Researcher: The target is an ADF-H domain-containing protein from Schistosoma, possibly just one domain of it, and the binder is a nanobody.

Target sequence: MDSGIRCQQSCIEAFEALKIHKHQRYLLFRICNKKEIEFLAGGDRKKNYDDLKNELIKAAMEGDGRYAVYDYETEGQAATLIFILWVPSSLDPKVKLLYAASKEAFKAKLDGVKHEVQINDVDEIDEQEIYRKVHKLS

Starting nanobody: QVQLQESGGGLVQPGGSLRLSCAASGDVSRIEVEGWYRQSPGKQRELVATILSNGSTVHVYSVKGRFTISRENAKNAWYLQMNSLKPEDTGVYYCHALLRGSRGSWGQGTQVTVSS

In silico complex, binder last:
Amino acid sequence: MDSGIRCQQSCIEAFEALKIHKHQRYLLFRICNKKEIEFLAGGDRKKNYDDLKNELIKAAMEGDGRYAVYDYETEGQAATLIFILWVPSSLDPKVKLLYAASKEAFKAKLDGVKHEVQINDVDEIDEQEIYRKVHKLS
Amino acid sequence: QVQLQESGGGLVQPGGSLRLSCAASGDVSRIEVEGWYRQSPGKQRELVATILSNGSTVHVYSVKGRFTISRENAKNAWYLQMNSLKPEDTGVYYCHALLRGSRGSWGQGTQVTVSS
Repeated sequence: MDSGIRCQQSCIEAFEALKIHKHQRYLLFRICNKKEIEFLAGGDRKKNYDDLKNELIKAAMEGDGRYAVYDYETEGQAATLIFILWVPSSLDPKVKLLYAASKEAFKAKLDGVKHEVQINDVDEIDEQEIYRKVHKLS
Repeated sequence: QVQLQESGGGLVQPGGSLRLSCAASGDVSRIEVEGWYRQSPGKQRELVATILSNGSTVHVYSVKGRFTISRENAKNAWYLQMNSLKPEDTGVYYCHALLRGSRGSWGQGTQVTVSS
């Protein structure tokens, strides 16, 4: 599905910096002006998934969703990039639709993402959902 | 398991105050994020205030300056002080705990009615 949404160059630059240079642990993106995806902020390498959860909760408080990329590391294995679609069920349906419809076009610009997780409920935000997805558990 | 029980709801006139309490029991060491949600008539449950895992508090804009979330670790309890109440604050208020390693836990809800 193509929403016609534009991805700002800063998104691509932030993603490549994370992927290649490992400067940040996670990246946050949002849809602005109903037409653009922008890079909002990143977390440095000292941040962890709890810090990302805090940012996702703050987005819900603002009535918004997020796209995120998280550099997931497991002991003894290479890091893997996880794309997170955060669309809490409490959002305005138009906002949820915009994020859902724009996801594939945005992901197509993020070469090297291994996994995708969609999270719709605060009860599902825990790192265990990421673990299950990465390790292909039901 | 973590069990949550709300208290402190009731009927109050506009401009009044209520203090909601949430008591947690069971495996409380797993609680990472404390929160208060509300469900107004005909609407979905929505987050009102939360204490994030780093201890900072966040409130939705509509209650900012009027409601304050706080926590008392020694009692495994958190609170919502509700001042300057308005009719639109009417609803069922639920405490919520985000748990490490599982789905979150919810209380049963307490009714808050703001009416003259």

Numbering runs sequentially along each chain. What is the site like?

Modeller: It is mostly helical. One stretch of the target carries D50, K53, N54, I57, K58 and M61, and another V122, D123, I125, D126 and E129. All structures and outcomes here are a model's estimates, not measurements.

Researcher: Each round alters the incumbent, the best design so far. I name binder residues first, then their partners on the target. S53 in CDR2 hydrogen-bonds to N54; in CDR3, L98 rests on K53 and I125, and R103 on D123. Is the target bound less tightly after S53I, L98Y and R103N?

Modeller: Yes, far less tightly in the prediction, with no reliable pose. Isoleucine lacks serine's hydrogen-bonding hydroxyl, but any of the three could be responsible.

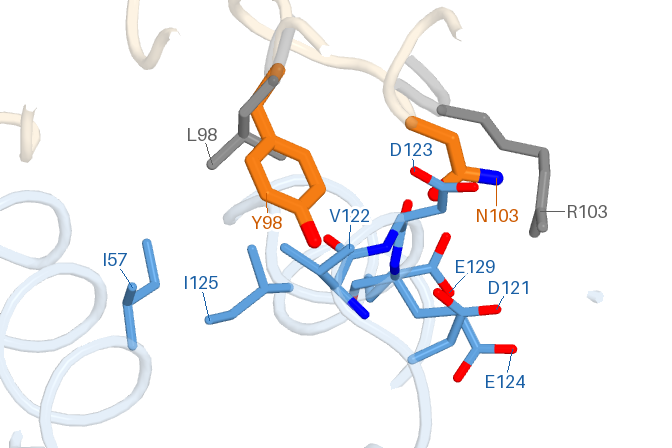
L98Y and R103N overlaid on the earlier pose near target I57, D123 and I125, with old side chains gray, new ones orange and target residues blue. These views use one predicted model apiece and draw its polar contacts as dashes; the text counts only contacts that most of the models share.

Researcher: Characterise L98Y alone, replacing that leucine against K53 and I125.

Modeller: Predicted binding is severely impaired, and the nanobody cannot be placed confidently. Tyrosine's rigid ring may not fit where leucine does.

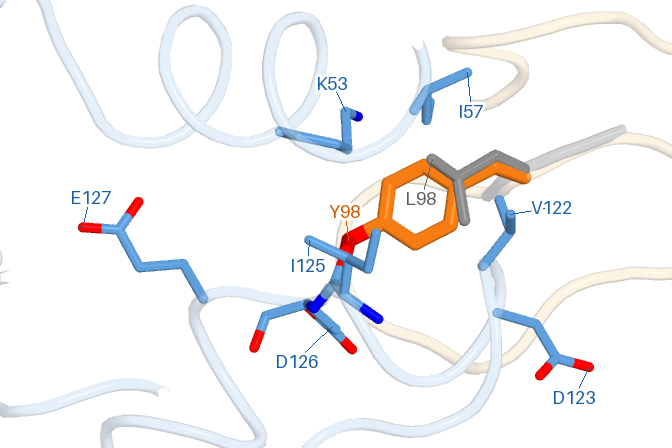
L98Y with target K53, V122 and I125.

Researcher: R100 in CDR3 only grazes D126. Does R100N enhance affinity, reduce it or leave it alone?

Modeller: It reduces predicted affinity and leaves the pose uncertain. Arginine's charge may attract this acidic region even without close contact.

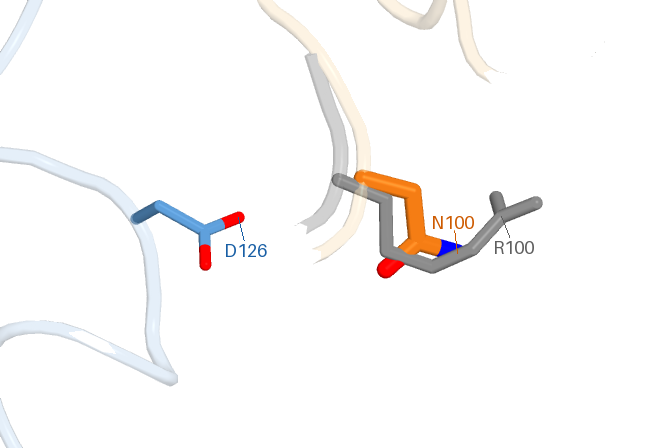
R100N with target D126.

Researcher: L52 in CDR2 lies against the target's N54, I57 and K58. How does L52W compare with the incumbent?

Modeller: It is predicted to bind much worse, with no dependable pose. Tryptophan is probably too bulky so close to the helix.

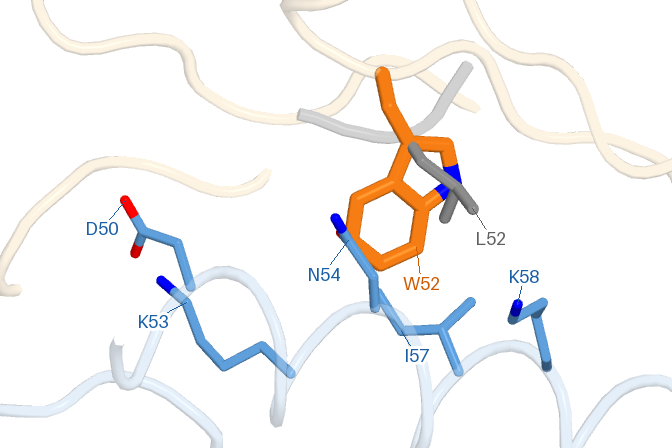
L52W overlaid on the earlier pose beside target N54, I57 and K58.

Researcher: In CDR3, L99 brushes D126, and G101's backbone hydrogen-bonds to it. Would L99R and G101L, together with L98Y, bind better or worse?

Modeller: Far worse, the model suggests, and no clear pose emerges. L98Y is damaging alone, so this says little about the other two.

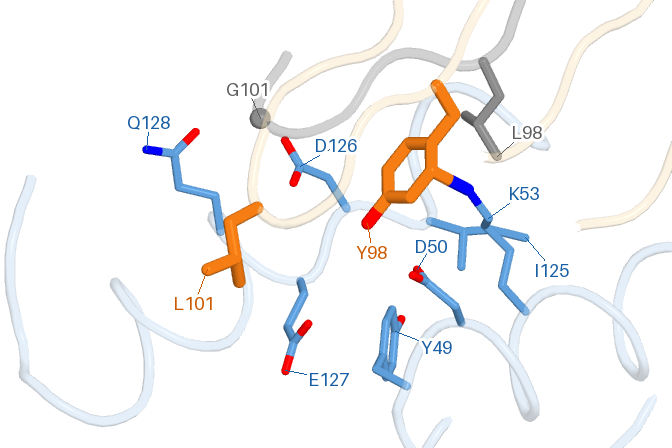
L98Y and G101L with target K53, I125 and D126.

Researcher: E32 in CDR1 forms a salt bridge with K53 but sits near the acidic D50 and D126. S56 has no steady partner, and G104 skims D123. Does binding loosen after E32D, S56R and G104S?

Modeller: Yes, greatly in the model, which finds no convincing pose. Aspartate keeps the negative charge with less reach toward K53, though its share of the loss is unknown.

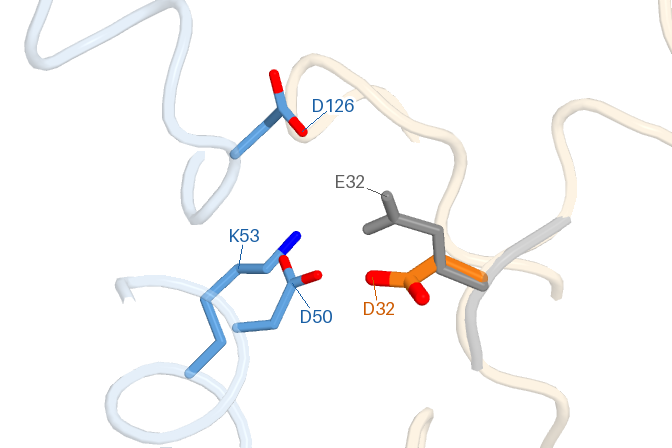
E32D overlaid on the earlier pose near target D50, K53 and D126.

Researcher: Characterise L52M, L99I and S102N. L52 meets the helix around I57, while L99 and S102 hardly reach D126.

Modeller: Computed binding is badly impaired, with the placement unresolved. Methionine is hydrophobic but lacks leucine's branching, which may matter; the CDR3 changes could equally be responsible.

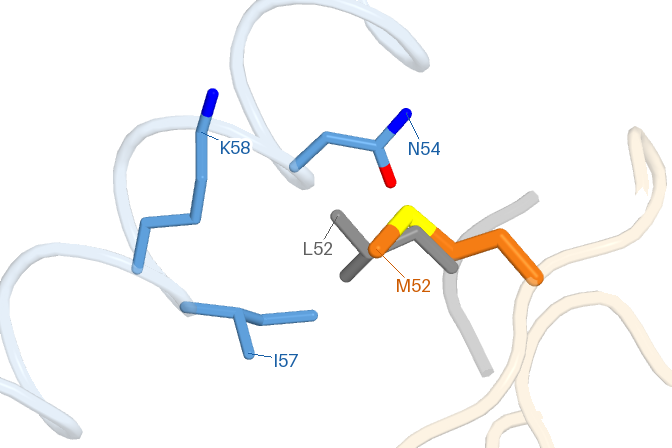
L52M overlaid on the earlier pose beside target N54, I57 and K58.

Researcher: How would you categorise L52I, L99A and G101Y? They change that same helix contact and two residues facing D126.

Modeller: Strongly affinity-reducing in the prediction, with no trustworthy pose. Isoleucine branches nearer the backbone than leucine, and tyrosine removes glycine's flexibility. Either might disturb the fit.

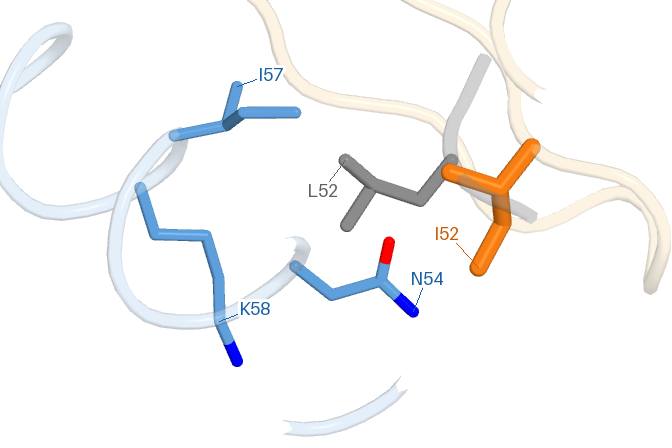
L52I overlaid on the earlier pose beside target N54, I57 and K58.

Researcher: V33 in CDR1 and L52 both touch I57, and S53 bonds to the target's N54. How do V33D, L52S and S53G together compare with the incumbent?

Modeller: Expected binding is much worse, and no pose stands out. Together they strip hydrophobic cover from I57 and put a charge beside it, a plausible cost.

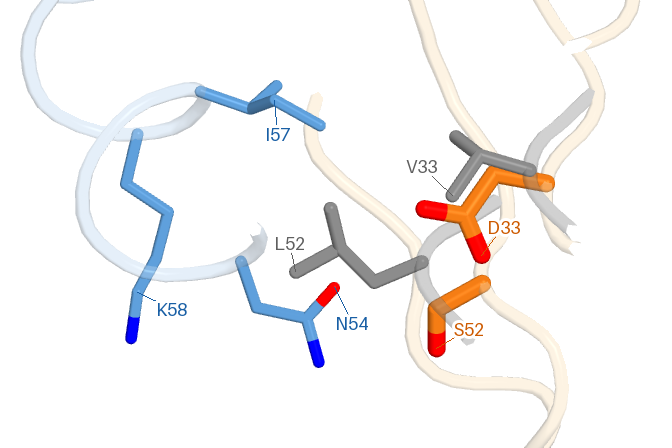
L52S and V33D overlaid on the earlier pose near target N54, I57 and K58.

Researcher: V33 rests on I57, H59 in CDR2 grazes M61, and R103 leans on D123. Better or worse with V33A, H59K and R103T?

Modeller: Worse by prediction, and the nanobody docks differently. A33 lies on M61, K59 has no stable partner, and T103 brushes target S89. No single cause can be singled out.

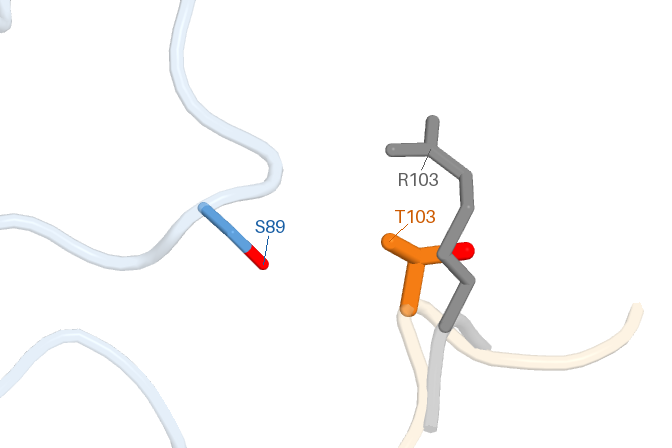
R103T near target S89, with the old binder overlaid on the new pose.

Researcher: Is the target held less tightly after E32T, V33T and R103G? The old residues contact K53, I57 and D123, respectively.

Modeller: No, more tightly in the prediction, making this the incumbent. T32 hydrogen-bonds to K53, T33 lightly touches K53 and I57, and G103 skims D123 and E129. L98 gains packing on V122, and framework W106 on D123. Threonine may help by engaging K53 without repelling D50 and D126, but the three share the credit.

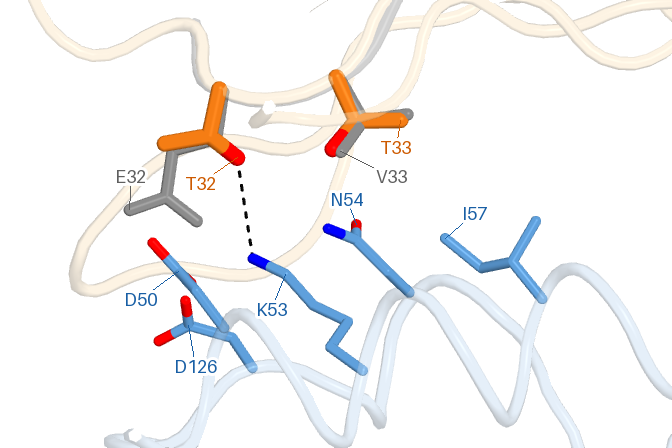
E32T and V33T with target D50, K53, I57 and D126.

Researcher: H96 in CDR3 sits on V122 and hydrogen-bonds to D123. Characterise H96W.

Modeller: Modelled binding is greatly impaired. The pose changes, putting W96 on I57 and M61. The larger ring probably cannot occupy histidine's place.

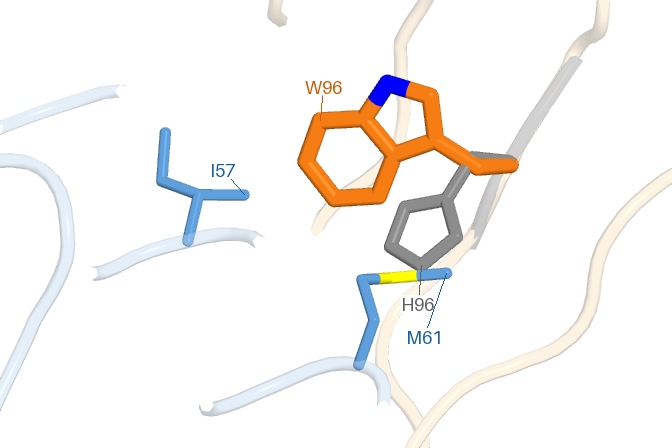
H96W near target I57 and M61, with the old binder overlaid on the new pose.

Researcher: Categorise G101F, at the backbone hydrogen bond to D126.

Modeller: It sharply reduces predicted affinity, leaving no credible pose. As with leucine and tyrosine here, a side chain may crowd the target or hinder the turn that presents the backbone.

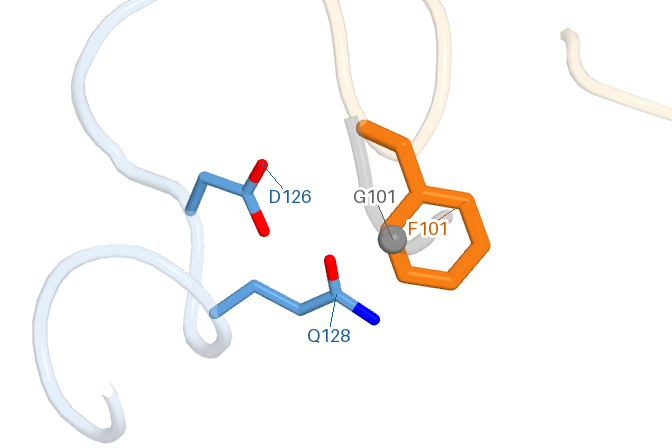
G101F with target D126 and Q128.

Researcher: The binder's N54, in CDR2, just reaches the target's own N54. How does N54D compare with the incumbent?

Modeller: It is predicted to bind better and is carried forward. The contact stays marginal, so it does not explain the gain. Longer-range attraction to the helix's lysines is one possibility.

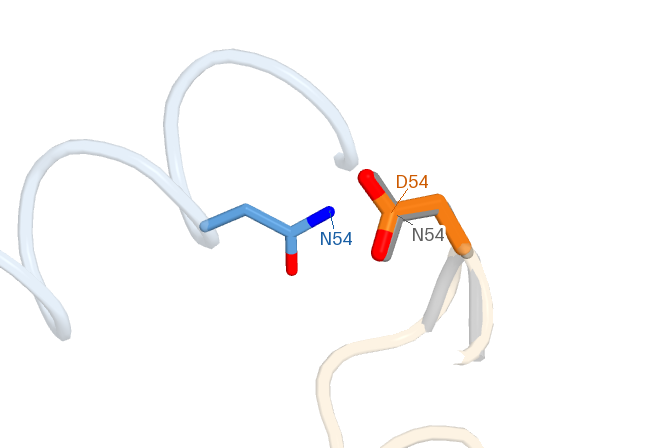
Binder N54D with target N54.

Researcher: V58 in CDR2 lies on M61. Would V58P bind better or worse?

Modeller: Better, by prediction, so it becomes the incumbent. P58 keeps the M61 contact and binder T50 joins it, while S53 loses its backbone hydrogen bond to target N54. Proline's compact ring may stiffen the region in a shape that suits M61.

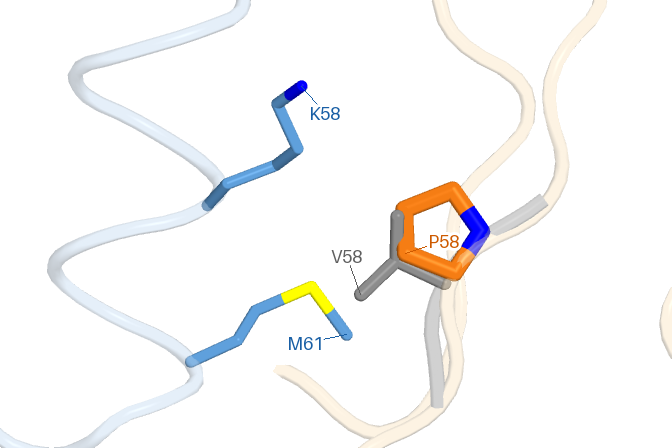
V58P with target K58 and M61.

Researcher: Binder D54 only skims target N54. Does D54N loosen binding?

Modeller: Yes, greatly in the model, and the pose becomes uncertain. This supports a preference for aspartate, perhaps for its charge, with P58 present too.

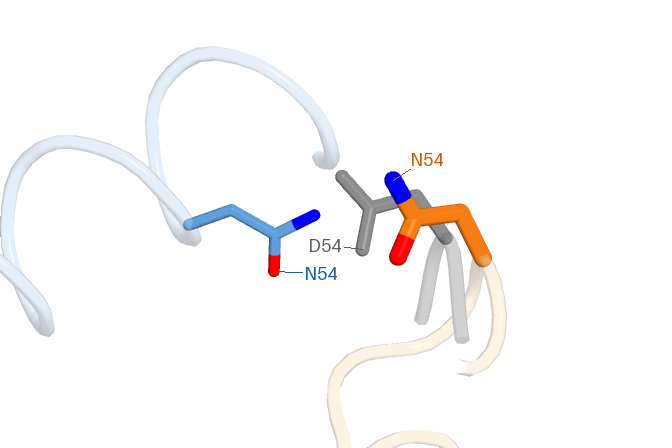
Binder D54N overlaid on the earlier pose near target N54.

Researcher: T32 bonds to K53, R100 grazes D126, and G101's backbone bonds to D126. Characterise T32E, R100K and G101K.

Modeller: Predicted binding is heavily impaired, without a reliable pose. An acid returns near D50 and D126, and glycine is lost. Both are plausible costs, but they cannot be separated.

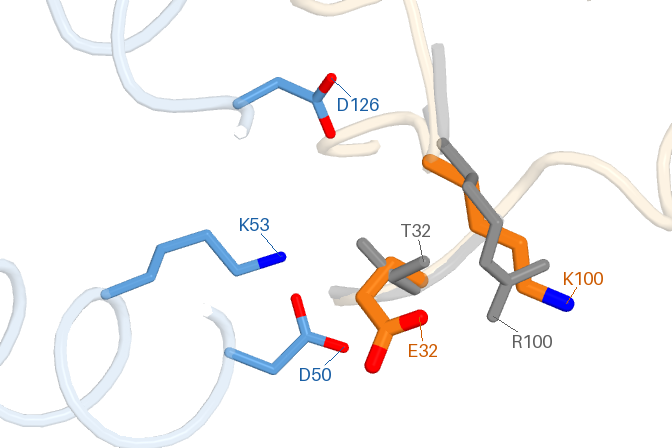
T32E and R100K overlaid on the earlier pose near target D50, K53 and D126.

Researcher: P58 rests on M61. How would you categorise P58Y?

Modeller: Strongly affinity-reducing, as computed, with no settled placement. Valine and proline both fit here, so tyrosine may simply be too large.

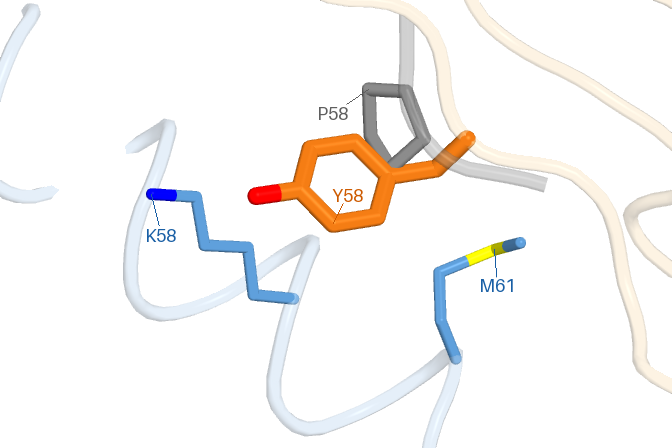
P58Y with target K58 and M61.

Researcher: Which design is best overall?

Modeller: The one carrying E32T, V33T, N54D, V58P and R103G. It is predicted to bind far better than the start, with a confidently modelled interface.

Final nanobody: QVQLQESGGGLVQPGGSLRLSCAASGDVSRITTEGWYRQSPGKQRELVATILSDGSTPHVYSVKGRFTISRENAKNAWYLQMNSLKPEDTGVYYCHALLRGSGGSWGQGTQVTVSS

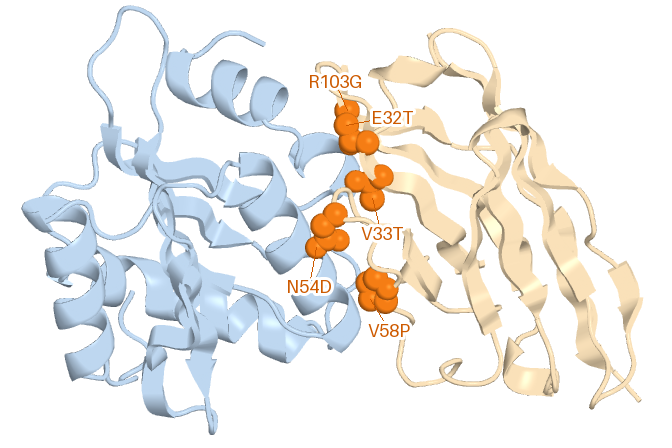
The final complex, target pale blue and binder pale orange, with side chains that differ from the start as orange spheres.

Researcher: What does this target want from a binder?

Modeller: The predictions favor modestly sized side chains on its hydrophobic patches: binder L52 on I57, L47, T50 and P58 around M61, and L98 on V122 and I125. Its polar groups take hydrogen bonds: binder T32 to target K53, S53 to N54, H96 and W106 to D123, and the G101 backbone to D126. They also favor binder D54 and R100 over asparagine, despite little direct contact.

Avoid larger aromatic residues at binder positions 52, 58, 96, 98 and 101, where each lowers predicted binding on its own. An acid at position 32 also looks unfavorable, though that evidence comes only from combined substitutions.